Designing a nanobody against a bacterial thioredoxin domain-containing protein

The target, a bacterial thioredoxin domain-containing protein or one domain of it: MKVIKINSLWCPACLIMNNLLDKVKDKYALDIIDYDYDEDHEKIKIYNIGKILPVIIFLDNNNKEIKRIIGELKIKELTKILDNLERGF

The starting nanobody (VHH): QVQLVESGGGSVQPGESLRLSCQASGRLSSLTTTAWYRQAPGKQRELVARIGSRGSTDYGDSAWGRFTISRDNTRNTVYLQMTSLNVEDTAVYYCNGESFSPRRSTRPDDYWGRGTQVTVSS

Predicted complex (target, then binder):
């Protein structure tokens, strides 16, 4: 499952979500691209990112957005979303 | 890996139009985004237009509603339609694409063409 993650270095919620995604990425076979909200500002305009970070975008095999998470979640919330996305394939 | 090859550049007079093409050697659908950049002599490379795999677009300030990016996955080609050209549009135009890395790198793979020259002169 392809994942685009937009985060920042001075973003506590981003650190929390990075740790959660690291714990589950092998189980769900997540391929993750990281963009920095500030350094990659021009490149991420296409994804229409607001002010709240992190933004985590799940893509299908045709690079179509199928889910977007904004901000931090708890591990149970994240795994529920991932289980649902996996079954939707 | 993807190779990108630009064509359609040339010399035109102010007010004329050009259409640039960027042919991908691999599947264009493997790229999450594609873009046109340009670099004039003595200036930094700047974004002209970007298009996502599903058709969303973003334009640089230099495009000013004069340029249109489009994508044809069937032909593995990205286009830049340029109208109302002026001398300040003289530059080398580069095709760019980004994709997921085949290794577990968190940076996208980045592909660039060799560029095509556009010259606008009276």
């Amino acid at each position: 499952m392809k994942v685009i993650k937009i985060n920042s270095l001075w973003c506590p919620a981003c650190l929390i979500m990075n740790n959660l995604l690291d714990k589950v990425k092998d189980k769900y076979a997540l391929d993750i691209i990281d963009y920095d909200y500030d350094e990659d500002h021009e490149k991420i305009k296409i994804y229409n990112i607001g002010k709240i970070l992190p933004v985590i975008i799940f893509l299908d095999n045709n690079n179509k957005e199928i889910k977007r998470i904004i901000g931090e979640l708890k591990i149970k919330e994240l795994t529920k979303i991932l289980d649902n996305l996996e079954r939707g394939f | 890996q993807v190779q990108l090859v630009e064509s359609g550049g040339g010399s035109v007079q102010p007010g004329e139009s050009l259409r640039l093409s960027c042919q991908a050697s691999g599947r264009l659908s493997s790229l999450t985004t594609t873009a046109w950049y340009r670099q004039a002599p003595g200036k930094q490379r700047e974004l002209v237009a970007r298009i996502g795999s599903r058709g969303s677009t973003d334009y640089g300030d230099s495009a000013w509603g004069r340029f249109t990016i489009s994508r044809d996955n069937t032909r593995n080609t990205v286009y830049l339609q340029m109208t109302s050209l002026n001398v300040e549009d003289t530059a080398v135009y580069y095709c760019n694409g980004e994709s997921f890395s085949p290794r577990r790198s968190t940076r996208p793979d980045d592909y660039w063409g060799r560029g095509t020259q556009v010259t606008v002169s009276s």

The site spans target strands carrying Lys2, Val3, Asp31 to Tyr35 and Leu59, a helix carrying Glu42 to Tyr47, and loops around Asp40 and Asn63. The binder's CDR3 lies against the strands, CDR2 meets the helix, and CDR1 reaches Asn63. Residues are numbered sequentially along each chain, without an antibody scheme. Every structure and binding effect here is a computational prediction, and nothing was measured. Each round mutates the running best, initially the starting nanobody, and is compared with it.

What does p.Leu31Ser do in CDR1, where the leucine only grazes target Asn63? The variant is predicted to bind worse and is dropped. It has no reliable placement on the target. So faint a contact explains little, though leucine may support the loop's shape.

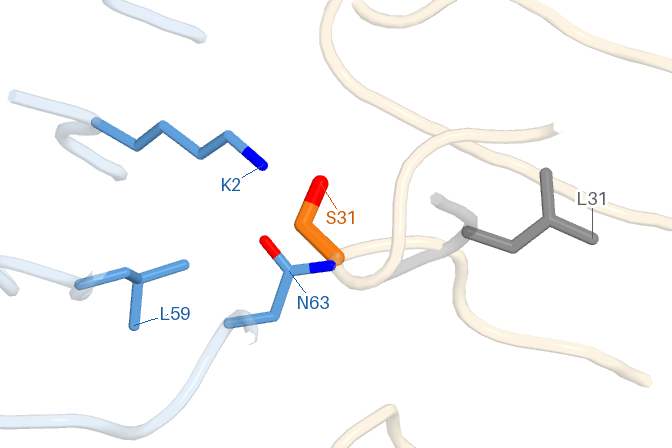
The p.Leu31Ser variant overlaid on the earlier pose, with the old side chain gray, the new one orange, and target Lys2, Leu59 and Asn63 blue. These views use one predicted model apiece and draw its polar contacts as dashes; a bond that most other predictions lack is treated as absent in the text.

How does p.Thr33Ser + p.Arg50Val + p.Arg104Val fare? Arg50 in CDR2 hydrogen-bonds to the backbone of target Glu42 and rests against Lys43 and Ile46. Thr33 in CDR1 brushes target Ile46 and Tyr47, and Arg104 in CDR3 brushes Lys25 and Asp26. Predicted affinity falls, and the binding position becomes uncertain. Losing Arg50's reach and hydrogen bond is a plausible cause, but the mutations cannot be separated.

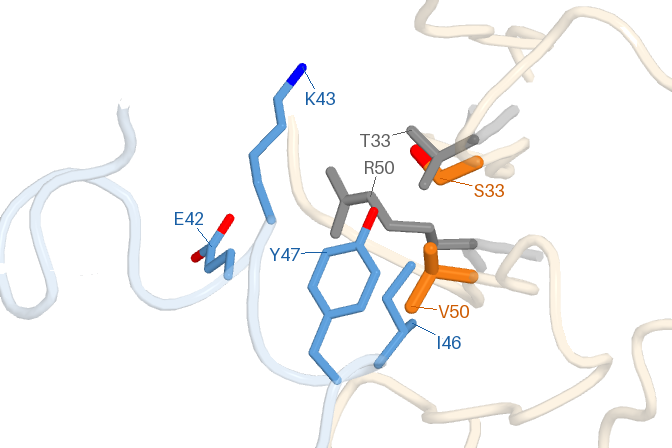
The p.Arg50Val and p.Thr33Ser mutations beside target Glu42, Lys43, Ile46 and Tyr47.

What follows from p.Arg107Gln? This CDR3 arginine hydrogen-bonds to the backbone of target Asp34 and forms a salt bridge with Asp40, while lying near the like-charged Lys43. The predicted effect is negative, with no dependable pose. Neutral glutamine would ease the repulsion but give up the salt bridge, which apparently matters more.

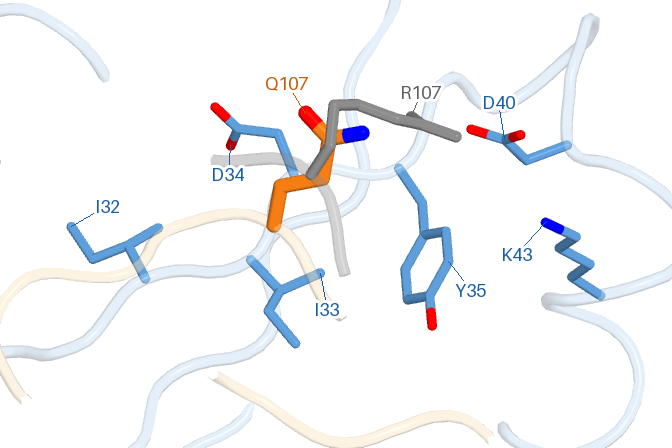
The p.Arg107Gln variant overlaid on the earlier pose, near target Asp34, Asp40 and Lys43.

And p.Arg107Pro, which replaces the same partner of target Asp34 and Asp40? It is predicted to weaken binding, again leaving the placement unresolved. Proline also lacks the long, positive side chain, and it restricts the backbone besides. The starting design remains the running best.

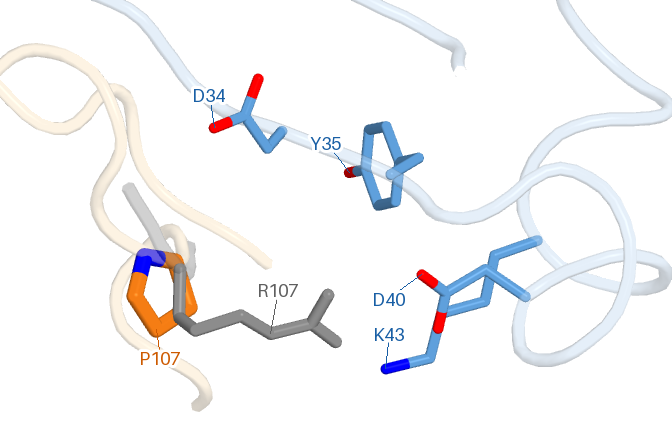
The p.Arg107Pro variant overlaid on the earlier pose, near target Asp34, Tyr35, Asp40 and Lys43.

What happens with p.Ser29Lys, at a CDR1 serine that has a backbone hydrogen bond with target Asn63? Predicted affinity falls, and no clear binding position emerges. Lysine could in principle keep a backbone bond, so its length or charge may disturb the loop.

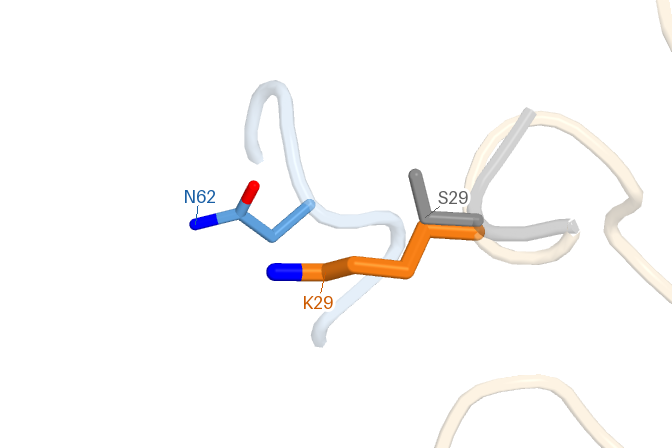
The p.Ser29Lys variant overlaid on the earlier pose, near target Asn62.

What comes of p.Arg50Trp + p.Arg54Tyr + p.Arg104His? Arg50 holds target Glu42, Lys43 and Ile46, Arg54 in CDR2 has no lasting contact, and Arg104 skims Lys25 and Asp26. This design is predicted to bind worse and cannot be placed with confidence. Both sets that remove Arg50 lose ground, suggesting it matters, but both also change Arg104.

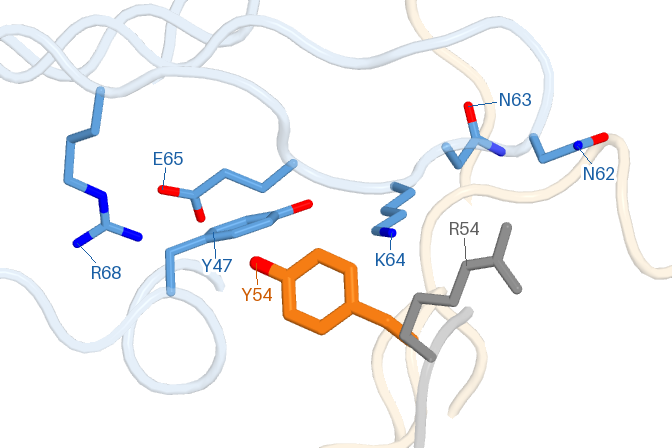
The p.Arg54Tyr mutation overlaid on the earlier pose, near target Tyr47, Asn63, Lys64 and Glu65.

How does p.Asp58Val affect CDR2, where the aspartate lies against target Lys45? Predicted affinity rises sharply, and this becomes the running best. Valine keeps the Lys45 contact and adds Ile46, while binder Arg50 gains a salt bridge with target Glu42. Aspartate had no salt bridge with Lys45 to lose, and a nonpolar group probably better suits the lysine's hydrocarbon stem and the isoleucine. Removing the acid may also free Arg50 to pair with the target.

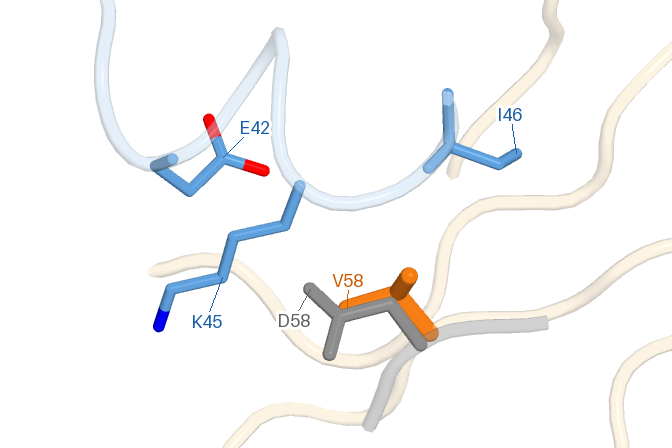
The p.Asp58Val mutation beside target Glu42, Lys45 and Ile46.

What about p.Pro108Ile, at the CDR3 proline nestled against target Ile33 and Tyr35? The predicted effect is strongly negative. The nanobody adopts a different pose, with the isoleucine against target Tyr37, Lys51 and Leu53 and a backbone-to-backbone hydrogen bond to Lys51. Proline's ring probably holds CDR3 in the shape the original site requires.

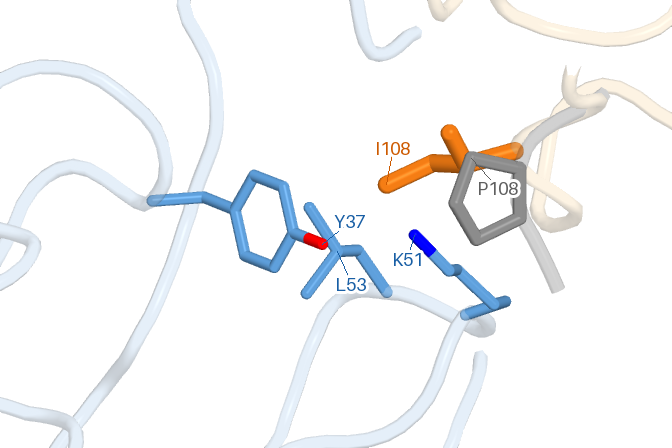
The p.Pro108Ile mutation, with the old binder overlaid on the new pose, near target Tyr37, Lys51 and Leu53.

Where does p.Ser30Arg + p.Pro102Gly + p.Arg107Pro lead? Ser30 in CDR1 and Pro102 in CDR3 make no consistent contact, while Arg107 pairs with target Asp40 near Lys43. The variant is predicted to bind much worse, with no trustworthy pose. Proline at 107 was already unfavorable alone, though the other mutations may contribute.

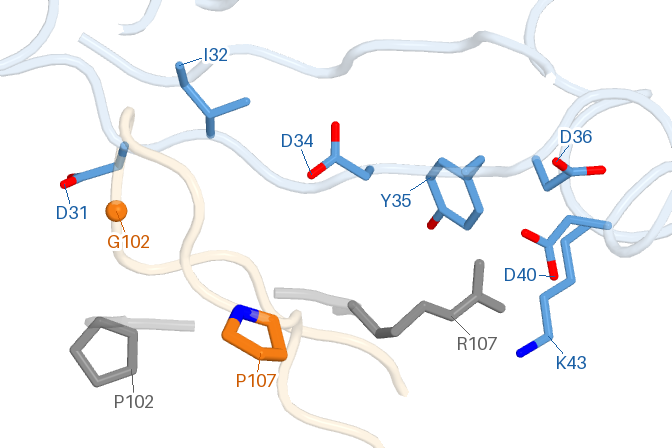
The p.Arg107Pro and p.Pro102Gly mutations overlaid on the earlier pose, near target Asp31, Asp34, Asp40 and Lys43.

What does p.Phe100Asp do? This CDR3 ring sits against target Lys2, Val3, Asp31, Ile33 and Leu59. Predicted affinity falls steeply, and the docking becomes uncertain. Aspartate would put a small, charged group on a largely nonpolar patch, beside the target's own Asp31.

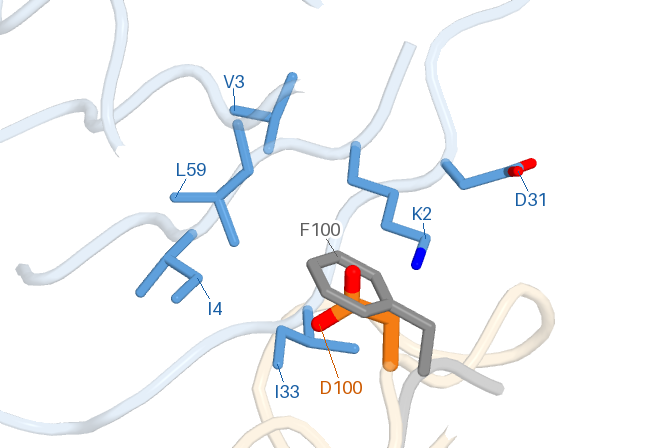
The p.Phe100Asp variant overlaid on the earlier pose, near target Lys2, Val3, Asp31, Ile33 and Leu59.

And p.Phe100Trp, a different aromatic residue at that same patch? It is predicted to weaken binding greatly, and its pose is unreliable too. Aromatic character is apparently not enough, and the larger double ring may not fit.

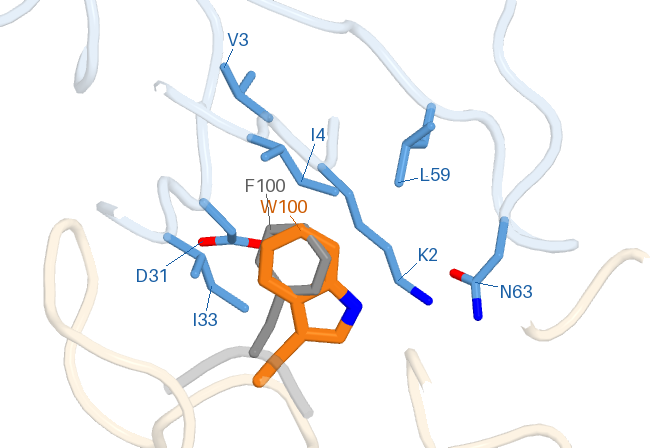
The p.Phe100Trp mutation beside target Lys2, Val3, Ile33, Leu59 and Asn63.

What is the effect of p.Ser105Ile, at a CDR3 serine with no persistent target contact? The design is predicted to bind far worse and finds no convincing position. The contacts do not explain this, although a bulky, branched side chain might distort the loop.

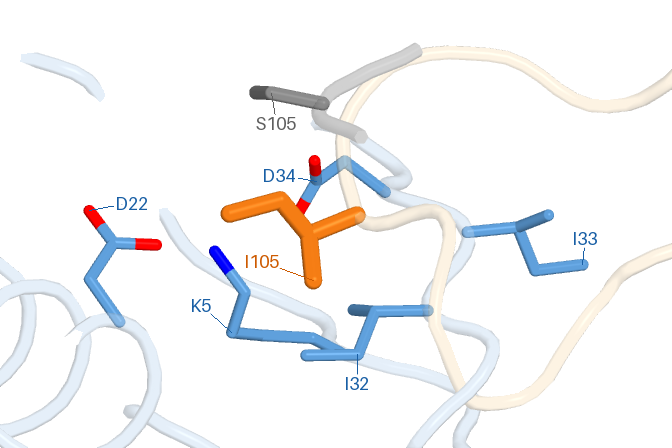
The p.Ser105Ile variant overlaid on the earlier pose, near target Lys5, Asp22, Ile32 and Asp34.

How does p.Ser29Ile fare, back at the backbone hydrogen bond with target Asn63? The predicted effect is strongly negative, with the placement in doubt, so the Val58 design remains the running best. Like lysine, isoleucine is larger than serine and lacks a hydroxyl, and either difference could unsettle CDR1.

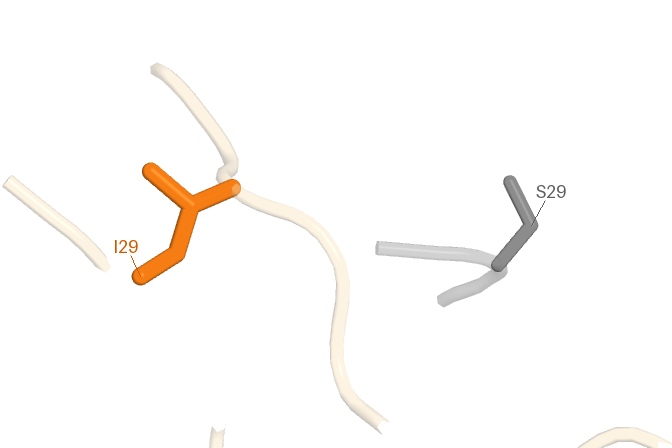
The p.Ser29Ile variant overlaid on the earlier pose, with no target residue close enough to draw.

What results from p.Ser29Thr + p.Thr106Ser + p.Asp110Glu? Ser29 has its backbone bond with target Asn63. In CDR3, Thr106 bonds backbone to backbone with target Asp34, and Asp110 just reaches Lys43. The set is predicted to strengthen binding and becomes the running best. Both backbone bonds persist, Ser106 also rests against Asp34, Glu110 forms a salt bridge with Lys43, and binder Phe100 adds target Ile32. Glutamate's extra carbon plausibly brings its charge within range, but this round cannot assign the credit.

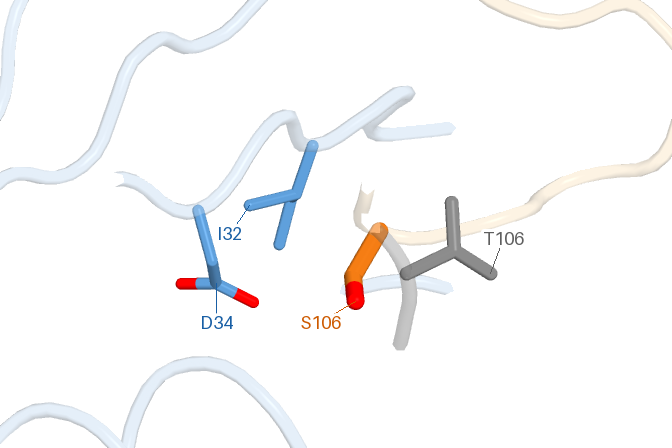
The p.Thr106Ser mutation beside target Ile32 and Asp34.

What does p.Val58Asp + p.Glu98Asp + p.Ser106Thr bring? Val58 touches target Lys45 and Ile46, and Ser106 holds Asp34. Glu98 in CDR3 hydrogen-bonds to target Tyr35 and lies against Lys43 in a salt bridge. Predicted affinity falls a long way. Asp98 keeps those interactions and Thr106 adds a hydrogen bond to Asp34, but Asp58 loses Ile46. Elsewhere, binder Leu31 and Thr33 gain contacts with target Asn63 and Ile46, while binder Tyr37, Phe100 and Pro108 lose target Glu42, Ile32 and Ile33, respectively. Given the earlier single mutation, losing Val58 is the likeliest cause, though it is not isolated here.

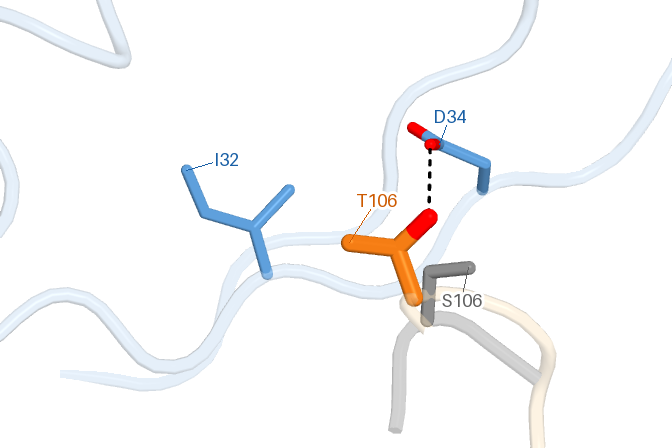
The p.Ser106Thr mutation beside target Ile32 and Asp34.

What about p.Phe100Leu, now that the ring touches target Ile32 as well as Lys2, Val3, Asp31, Ile33 and Leu59? It is predicted to bind much worse, without a well-defined pose. Leucine is nonpolar but lacks the broad, flat face. Together with aspartate and tryptophan, it suggests that the patch selects for phenylalanine's size and shape.

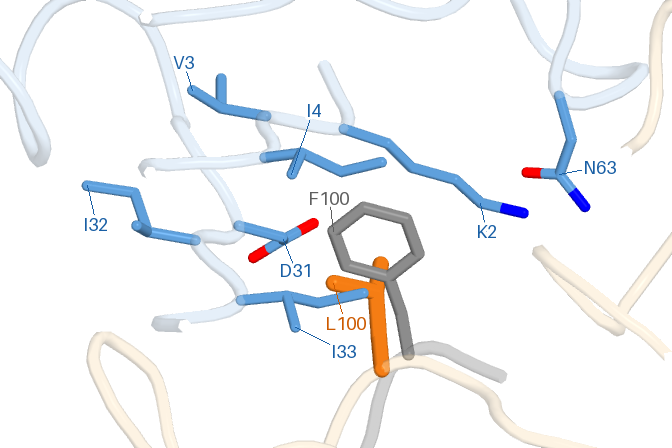
The p.Phe100Leu mutation beside target Lys2, Val3, Ile32, Ile33 and Asn63.

What happens when p.Thr29Ser restores the original residue at the backbone bond with target Asn63? The predicted effect is strongly negative. The pose shifts, Ser29 merely grazes target Trp10, and binder Ser53 and Phe100 lose their packing against target Asn63 and Ile32, respectively. This isolates a benefit of threonine in the running best. Serine made the same bond in earlier designs, so threonine's methyl may help by steadying the loop.

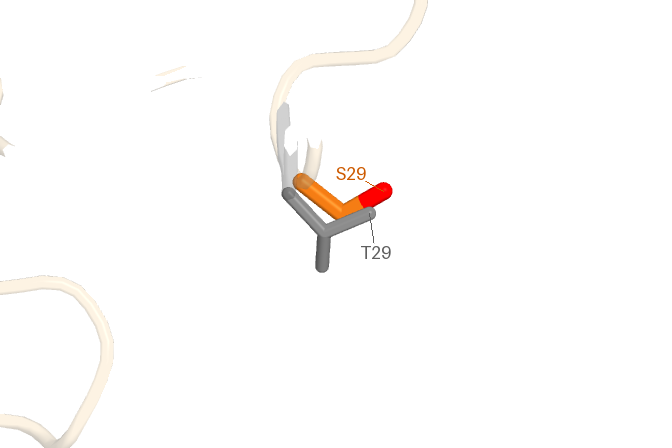
The p.Thr29Ser mutation, with the old binder overlaid on the new pose and no target residue close enough to draw.

How does p.Arg54Ala fare, with this CDR2 arginine now lying against target Lys64? Predicted affinity rises, and the variant becomes the running best. Alanine makes no stable contact, so the gain may come from removing a positive charge beside a lysine. Tyrosine also removed that charge in a less favorable design, but two other mutations obscured its effect.

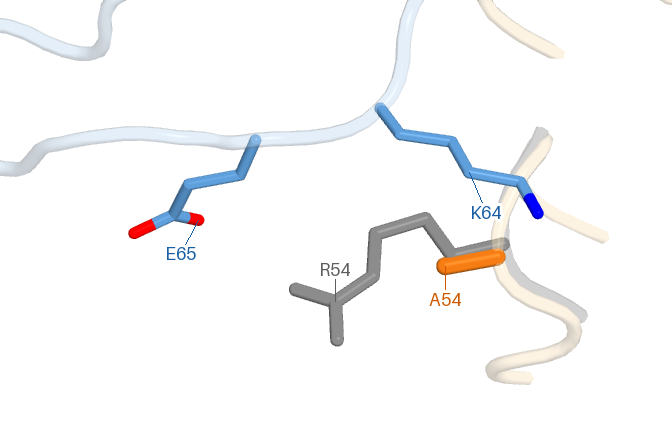
The p.Arg54Ala mutation beside target Lys64 and Glu65.

Which design is best overall? It carries p.Ser29Thr + p.Arg54Ala + p.Asp58Val + p.Thr106Ser + p.Asp110Glu, has a confidently modelled interface, and is predicted to bind far better than the start.

Its sequence: QVQLVESGGGSVQPGESLRLSCQASGRLTSLTTTAWYRQAPGKQRELVARIGSAGSTVYGDSAWGRFTISRDNTRNTVYLQMTSLNVEDTAVYYCNGESFSPRRSSRPDEYWGRGTQVTVSS

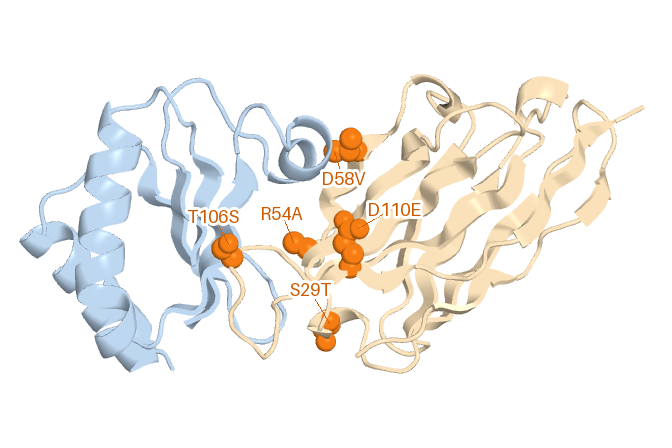
The whole final complex, with the target pale blue, the binder pale orange, and side chains that differ from the start as orange spheres.

What does this target want from a binder? Along the strands, the predictions favor phenylalanine at binder position 100 on the patch around target Val3, Ile33 and Leu59, and proline at 108 against Ile33 and Tyr35. They favor arginine at 107 to reach target Asp40, and the best design keeps a backbone bond from Ser106 to Asp34.

At the helix, they favor a small nonpolar residue, valine, at 58 against target Lys45 and Ile46. The best design also matches charges, with binder Arg50 on target Glu42 and binder Glu98 and Glu110 on Lys43, although none of these three was changed alone. By the loop carrying target Asn63 and Lys64, the predictions favor threonine at 29 and alanine over arginine at 54.

They argue against aspartate at 58, lysine or isoleucine at 29, and any of the tested replacements for Phe100, Arg107 or Pro108. Residues with little target contact are not automatically free to change, since replacing binder Leu31 with serine or Ser105 with isoleucine also lowers predicted affinity.